# Mutating a minibinder against Colletotrichum profilin

Our target is profilin from Colletotrichum: MSWQAYVDTSLVGTGHVDKAAIISIAGDSAWASTAGFTLSATEMKVIADIVKGDKTVTDKAFADGLFIGGERYVMARAEEGAIYARKGKEGIAVAKSTQAVLLGHHSEVQQAGNATQAVQKLADYLVSVGY

Our starting minibinder is: GLSKKEMLEMIDMLMDMVFEEMERIMAGAGHGDGEERKERRKAMKAYAKIYDFLQALYDRLAQ

Folding the sequences together gives this model.
Amino acid sequence: MSWQAYVDTSLVGTGHVDKAAIISIAGDSAWASTAGFTLSATEMKVIADIVKGDKTVTDKAFADGLFIGGERYVMARAEEGAIYARKGKEGIAVAKSTQAVLLGHHSEVQQAGNATQAVQKLADYLVSVGY
Amino acid sequence: GLSKKEMLEMIDMLMDMVFEEMERIMAGAGHGDGEERKERRKAMKAYAKIYDFLQALYDRLAQ
Repeated sequence: MSWQAYVDTSLVGTGHVDKAAIISIAGDSAWASTAGFTLSATEMKVIADIVKGDKTVTDKAFADGLFIGGERYVMARAEEGAIYARKGKEGIAVAKSTQAVLLGHHSEVQQAGNATQAVQKLADYLVSVGY
Repeated sequence: GLSKKEMLEMIDMLMDMVFEEMERIMAGAGHGDGEERKERRKAMKAYAKIYDFLQALYDRLAQ
């Protein structure tokens, strides 16, 4: 299955997220994304640093916000390779696998818990198959 | 009694309330010095722990 198919089918296709992206664990390249859901190089690096446990970057994000697509989200969770952040009733769930970082955006009509579970489930699957 | 669905909806509502408070704290951030930013970081991390607990409870009940 291609990286774009993971985004389209295994994330967006769940109905629990409306946009998704998969980036390298180093945060230096985007492997796949929903059209229009674009992270800058700086944004990818910050997310990668947080999921790898960088305390300084994580503390800065708690104080100042997490920026995704140029928009500020309030980060409420950054533990054990996972992030959850919100902007109003929309949110971003993040999880890492061995080689990738997965992001799922949910709309105001989607549930944060379901989005988080969908993203983590794919991350766990990728780990199980070596990614 | 409350159904599993109703309990999950209540937990999701509590998580929304936690985020609303965090958003108010962030929106109130001004030209604060290092102390204001430090206090904001502490508050946000405390609310994040509450959110994490609620998410864990949600996940346990949804199994």

Nothing here is measured in an experiment; the structures and the effects on binding are all computational predictions.

1. We begin with F19M and D52V. The binder's Phe19, in helix 1, rests against the target's Ala76, Tyr84 and Arg86, while Asp52, in helix 2, forms a salt bridge with target Arg77. Predicted affinity after these mutations is greatly improved. Met19 exchanges Tyr84 for target Val74, and Val52 lies against Arg77 without the charge pairing. Flexible methionine may fit this patch better, though either mutation could be responsible. This variant becomes the incumbent, the design we build on.

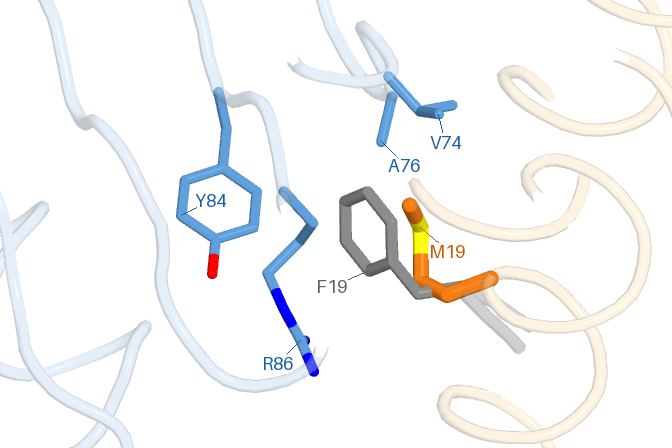
F19M beside target Val74, Ala76, Tyr84 and Arg86, with the old side chain gray, the new one orange and target residues blue. The close-ups each come from a single predicted structure, whose polar contacts are dashed; the description keeps to bonds found in a majority of the models.

2. Next come M22R and A48R. The binder's Met22 touches target Val74, and its Ala48 sits against target Phe62 and Ala76. Introducing these mutations is predicted to lower binding sharply. No reliable bound arrangement emerges, so we have no new contacts to inspect. Plausibly, long charged side chains are hard to accommodate against this nonpolar surface.

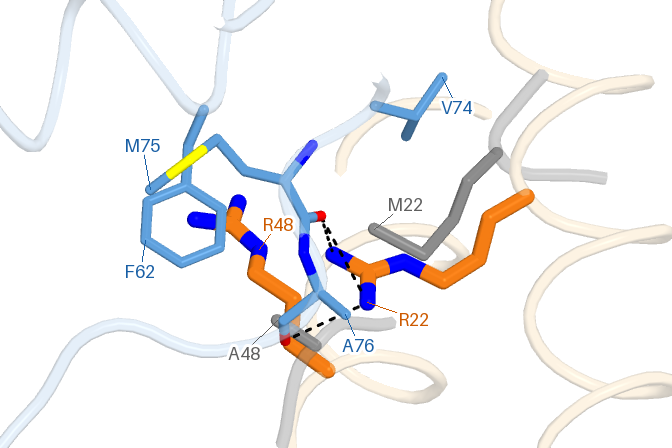
M22R and A48R with target Phe62, Val74, Met75 and Ala76.

3. Now consider D16W and R40I. Asp16 pairs with target Lys89; Arg40 pairs with target Asp64 and hydrogen-bonds to the backbone of target Ala63. This variant loses much of its predicted affinity. Trp16 leans on Lys89, and Ile40 only grazes Ala63. The likely lesson is that hydrophobic side chains make poor substitutes for these salt bridges.

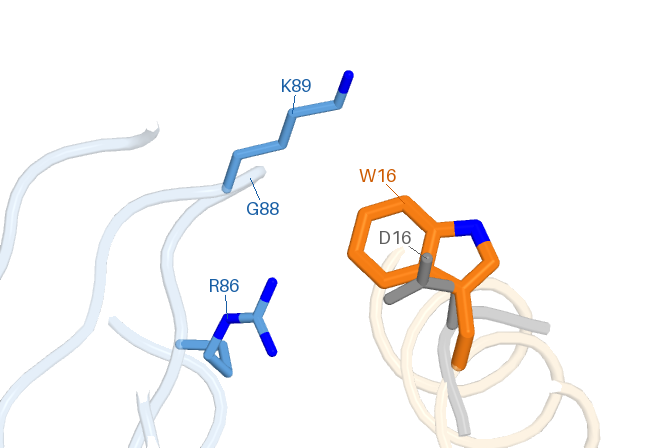
D16W with target Arg86, Gly88 and Lys89.

4. R41E and K45S both fall in helix 2. Arg41 touches target Asp59, while Lys45 forms a salt bridge with that aspartate and lies along target Phe62. Computed affinity afterward is greatly reduced. Glu41 touches target Ala63 but also puts negative charge beside Asp59, and Ser45 makes no lasting contact. We have probably traded attraction for repulsion.

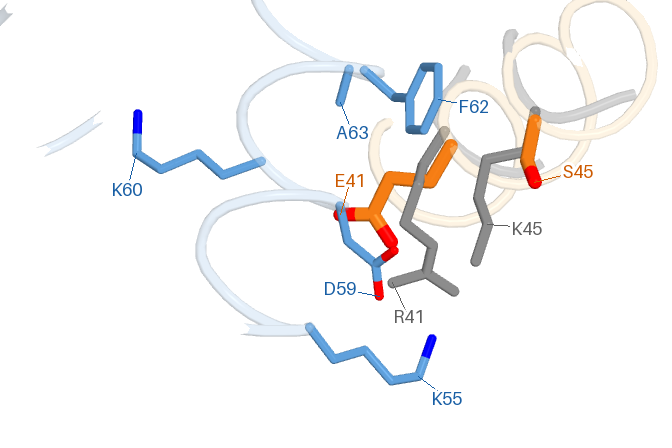
R41E and K45S with target Lys55, Asp59, Lys60, Phe62 and Ala63.

5. Take R37E and A48Q. Arg37 pairs with target Asp64, close to the target's positive Lys60, and Ala48 meets target Phe62 and Ala76. Introducing the pair is expected to weaken binding severely. Glu37 disengages, Gln48 keeps alanine's neighbors, and the binder shifts, losing the hydrogen bond from its Arg40 to target Ala63. Charge reversal, added bulk or both could drive that movement.

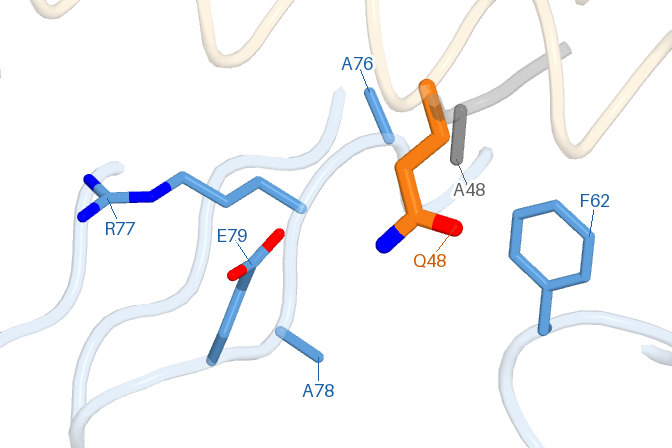
A48Q with target Phe62, Ala76, Arg77, Ala78 and Glu79.

6. Here we have R40S and Y51F. Arg40 holds the target's Ala63 and Asp64, and Tyr51 lies against its Ala76 and Tyr84. The variant suffers a large loss of modelled affinity. Phe51 keeps the same partners, whereas Ser40 has no steady partner, and hydrogen bonds gained elsewhere fail to compensate. That points toward the missing arginine, without clearing Y51F.

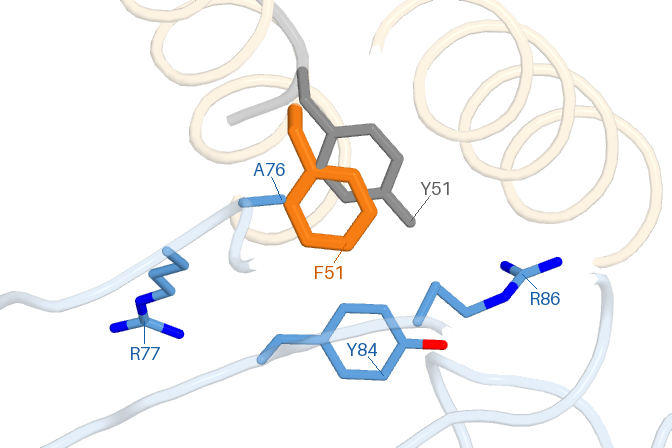
Y51F with target Ala76, Arg77, Tyr84 and Arg86.

7. We turn to M26I and A48S. Met26, in helix 1, spreads across target Ala63, Asp64, Gly65, Arg72 and Val74; Ala48 faces target Phe62 and Ala76. Predicted affinity is improved. Ile26 touches just Asp64, while Ser48 stays against Phe62 and hydrogen-bonds to the Ala76 backbone. The binder's Val52 also reaches target Glu79. Serine may help by adding a polar bond with little bulk, although its effect is not isolated. Both mutations join the incumbent.

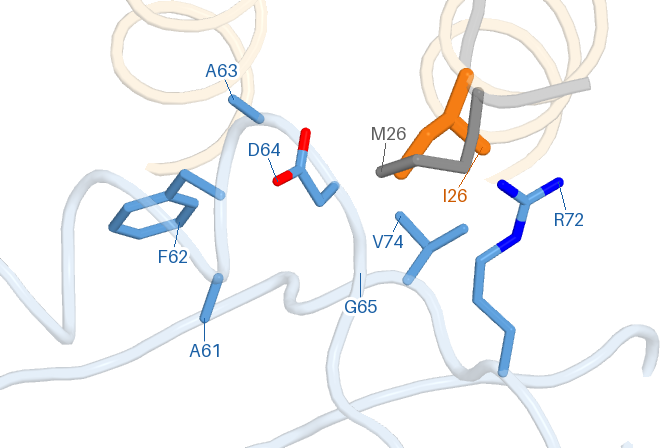
M26I with target Ala63, Asp64, Gly65, Arg72 and Val74.

8. What about I26V with Y51F? Ile26 touches target Asp64, and Tyr51 meets target Ala76 and Tyr84. Introducing them is predicted to lower binding. Val26 now contacts target Arg72 and Val74, with a backbone hydrogen bond to Arg72, and Phe51 keeps tyrosine's partners. The binder's Val52 loses target Glu79, but the contacts offer no clear explanation.

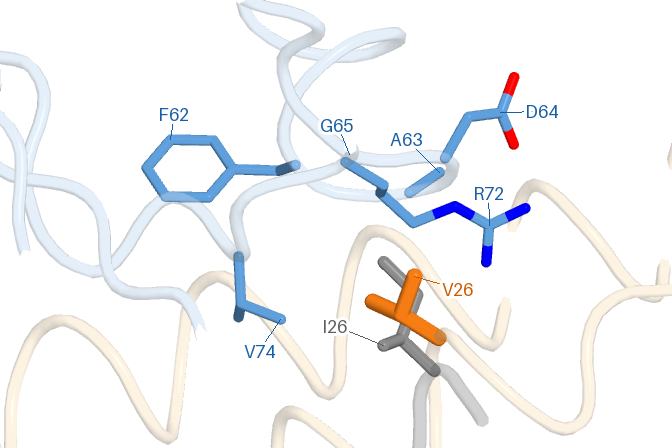
I26V with target Asp64, Arg72 and Val74.

9. D16R and I26T both lie in helix 1. Asp16 forms salt bridges with target Arg86 and Lys89, and Ile26 rests on target Asp64. This variant loses a great deal of computed affinity. Arg16 finds no stable partner, Thr26 only brushes the surface, and the binder's Glu23 loses its hydrogen bond to target Gly88. Arginine is presumably unwelcome beside a positive patch.

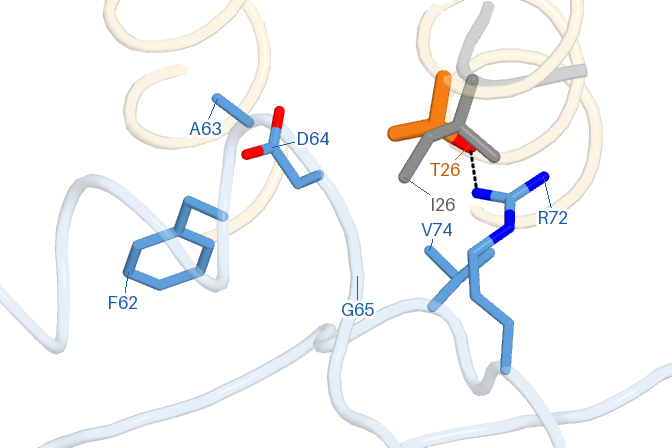
I26T with target Phe62, Asp64, Arg72 and Val74.

10. Now I26V comes with K45P. Ile26 contacts target Asp64, while Lys45 engages target Asp59 and Phe62. Predicted affinity is sharply reduced. Val26 sits as in variant 8, Pro45 makes no steady contact, and the binder's Arg37 and Arg40 lose polar bonds to the target. Proline removes a charge and may distort helix 2, which would explain the wider damage.

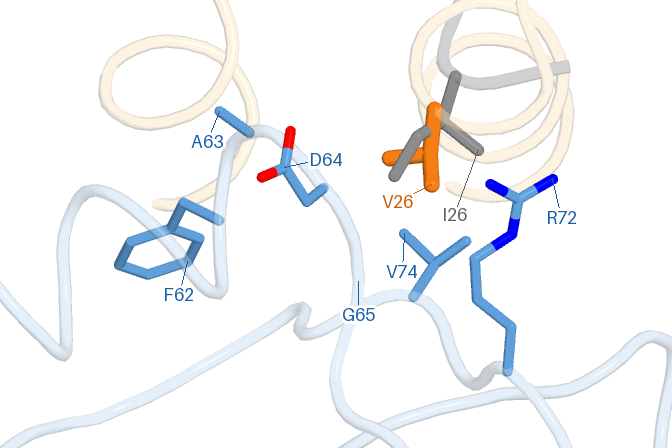
I26V with target Ala63, Asp64, Arg72 and Val74.

11. Consider E23Y and R41M. Glu23 touches target Val74 and hydrogen-bonds to the backbone of target Gly88; Arg41 here forms a salt bridge with target Asp59. Introducing these mutations is expected to leave binding roughly intact. Tyr23 still touches Val74 and Met41 still touches Asp59, without the polar bonds. Perhaps side-chain contact is enough at these positions, or perhaps opposing effects cancel. The incumbent stays.

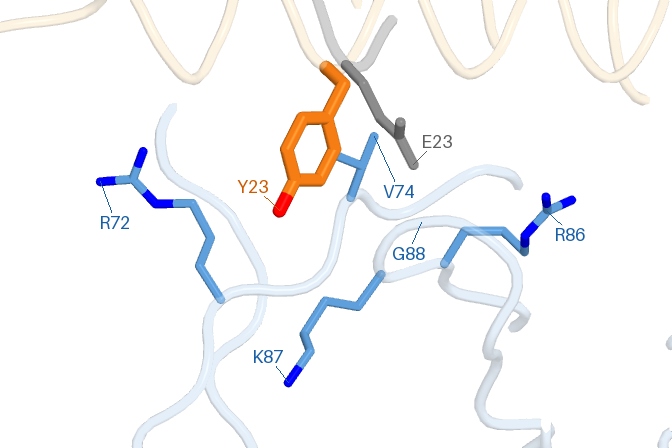
E23Y with target Arg72, Val74, Arg86, Lys87 and Gly88.

12. Next are E23G and S48L. Glu23 meets target Val74 and Gly88, while Ser48 sits against target Phe62 and bonds to the backbone of target Ala76. The variant is predicted to lose affinity heavily. Its placement on the target is too uncertain to describe. Glycine could loosen helix 1, and leucine could crowd the space that serine occupies.

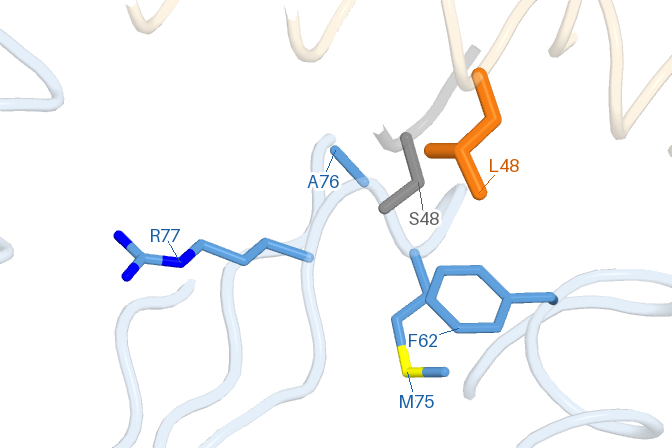
S48L with target Phe62, Met75, Ala76 and Arg77.

13. We move to I26V and R37K. Both original residues meet target Asp64, Ile26 by simple contact and Arg37 through a salt bridge. Modelled affinity after the exchange is reduced. Lys37 preserves the bridge and touches target Ala63, while Val26 meets target Arg72 and Val74. The binder's Met22 loses Val74, so a poorer fit may be responsible even though charge is conserved.

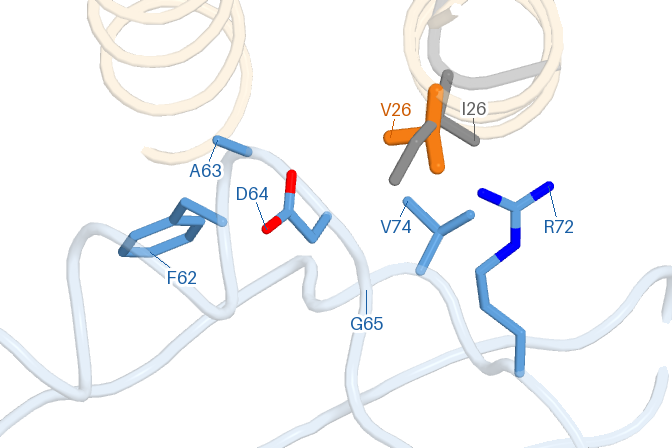
I26V with target Asp64, Gly65, Arg72 and Val74.

14. At the same positions we now have I26Y and R37W, again replacing the isoleucine and arginine beside target Asp64. Introducing these aromatics is predicted to lower binding greatly. Tyr26 hydrogen-bonds to the target backbone at Ala61, Phe62 and Gly65, and Trp37 hydrogen-bonds to Asp64. These additions apparently cannot repay the lost salt bridge or the cost of accommodating large rings.

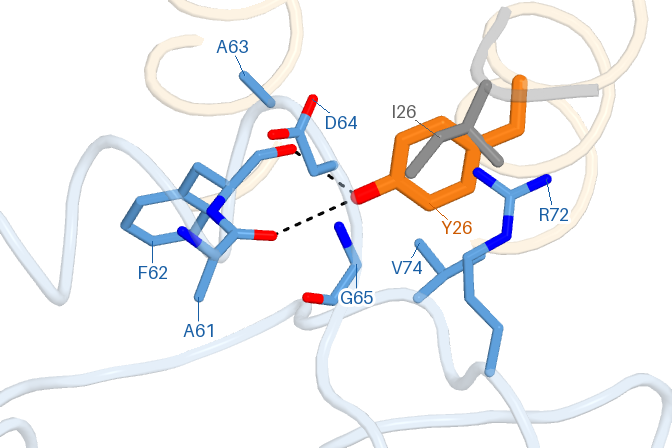
I26Y with target Ala61, Phe62, Ala63, Asp64, Gly65 and Val74.

15. Take E23S with R37E. Glu23 contacts target Val74 and Gly88, and Arg37 pairs with target Asp64. This variant gives up much of its predicted affinity. Ser23 scarcely reaches Val74, Glu37 has no lasting contact, and the binder's Arg41 leaves target Asp59. Together with variant 5, this suggests that Asp64 sets the charge preference at binder position 37, despite the target's nearby Lys60.

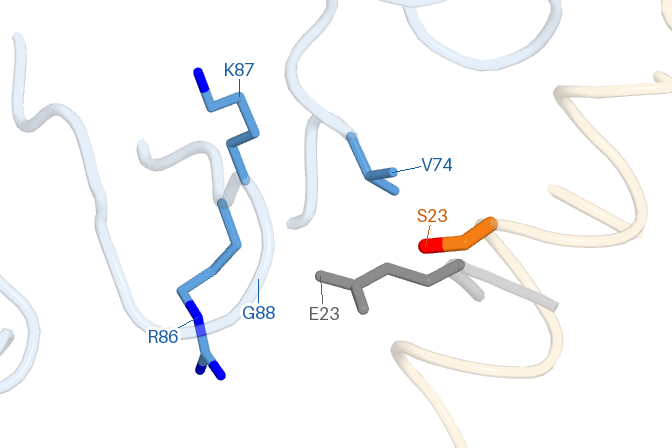
E23S with target Val74, Arg86, Lys87 and Gly88.

16. Now we have E20N and R40Y. Glu20 only skims target Lys89, while Arg40 bonds to target Asp64 and the backbone of target Ala63. Computed affinity is greatly reduced. Asn20 has no steady partner, and Tyr40 rests on Ala63 without arginine's polar bonds. Since Glu20 makes so little contact to begin with, position 40 is the likelier cause.

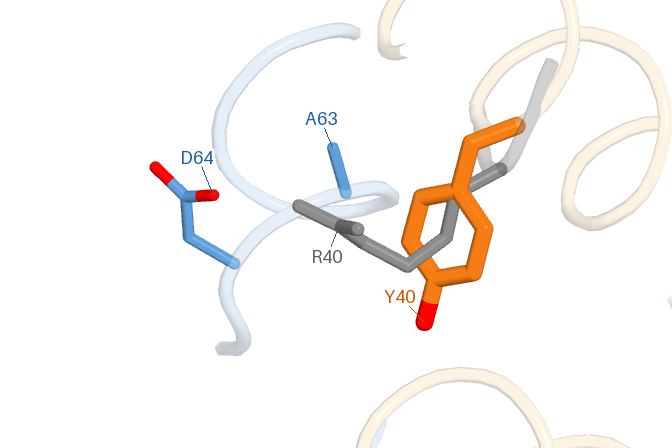
R40Y with target Ala63 and Asp64.

17. M44Q and Q55E both fall in helix 2. Met44 lies against target Phe62, and Gln55 hydrogen-bonds to target Arg77. Introducing them is predicted to raise binding. Gln44 keeps the Phe62 contact and Glu55 forms a salt bridge with Arg77, although the binder's Val52 loses target Glu79. The new charge pair is a plausible reason, but M44Q may contribute. Both mutations pass into the incumbent.

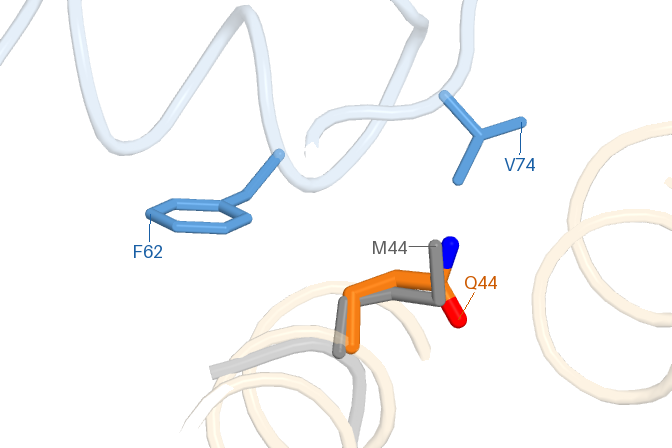
M44Q with target Phe62 and Val74.

18. Consider I26F and R41Q. In this incumbent, Ile26 touches target Ala63, Asp64, Arg72 and Val74, and Arg41 touches target Asp59. The variant shows a steep loss of predicted affinity. Phe26 keeps those neighbors and adds target Gly65, while Gln41 leaves Asp59 and hardly meets Ala63. The ring may crowd the interface; losing Asp59, which Met41 retains in variant 11, may also matter.

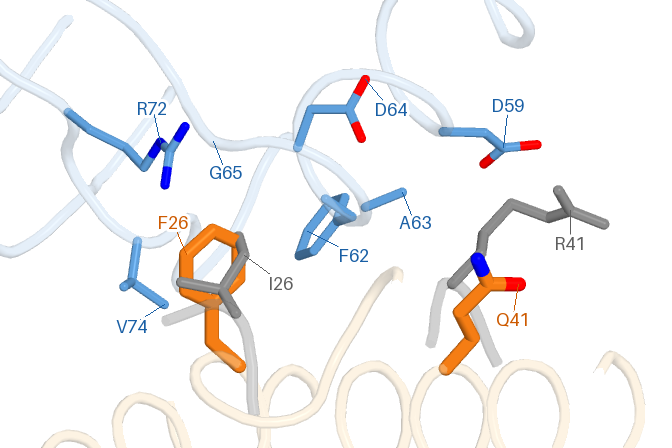
I26F and R41Q with target Asp59, Ala63, Asp64, Gly65, Arg72 and Val74.

19. Here are R40W and S48L. Arg40 grips target Ala63 and Asp64, and Ser48 meets target Phe62 and the backbone of target Ala76. Expected affinity is greatly reduced. Trp40 finds no stable contact, and Leu48 touches Phe62 and Ala76 without the hydrogen bond. The binder's Arg41 takes over the bonds to Ala63 and Asp64, while its Arg37 loses Asp64. This rearrangement seems unable to offset the added bulk and the missing arginine.

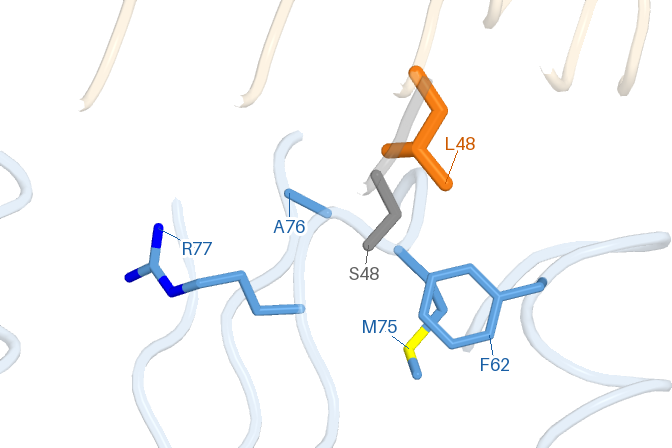
S48L beside target Phe62, Met75, Ala76 and Arg77.

The best design overall is therefore variant 17, carrying F19M, M26I, M44Q, A48S, D52V and Q55E. It is predicted to bind far better than the starting design, and its interface is modelled with confidence.

Its sequence is: GLSKKEMLEMIDMLMDMVMEEMERIIAGAGHGDGEERKERRKAQKAYSKIYVFLEALYDRLAQ

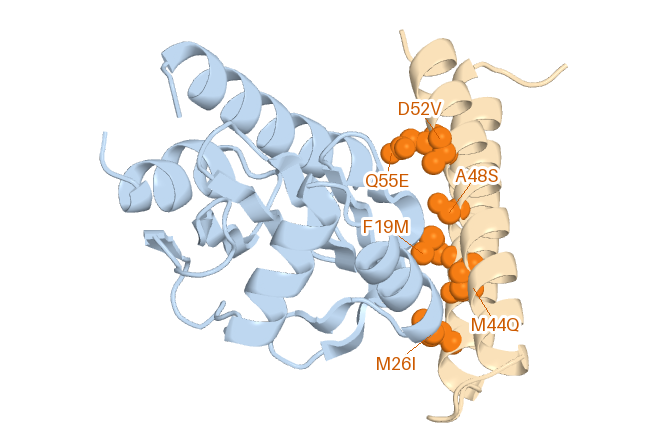
The whole final complex, with the target pale blue, the binder pale orange and side chains that differ from the start as orange spheres.

So what does this profilin want from a binder? Because the mutations come in pairs, preferences at single positions remain inferences. The predictions favor matching charges: binder Arg37 and Arg40 against target Asp64, binder Lys45 against target Asp59, binder Asp16 against target Arg86 and Lys89, and binder Glu55 against target Arg77.

Between these charges, they favor covering the target's Phe62, Val74, Ala76 and Tyr84. The binder does this with largely hydrophobic side chains at Met19, Met22, Ile26 and Tyr51, supported by Gln44, while its Val52 lies along target Arg77. Binder position 48 appears to need a small residue, with serine also able to bond to the target backbone. Positions 23 and 41 seem to accept substitutes that keep contact with target Val74 and Asp59, respectively.

The predictions argue against reversing the binder's charges at 16, 37 or 41, replacing Arg40 or Lys45, and putting bulky residues at 48. They also disfavor variants with valine, threonine or an aromatic ring at 26, and those with glycine or proline at contact positions in the helices.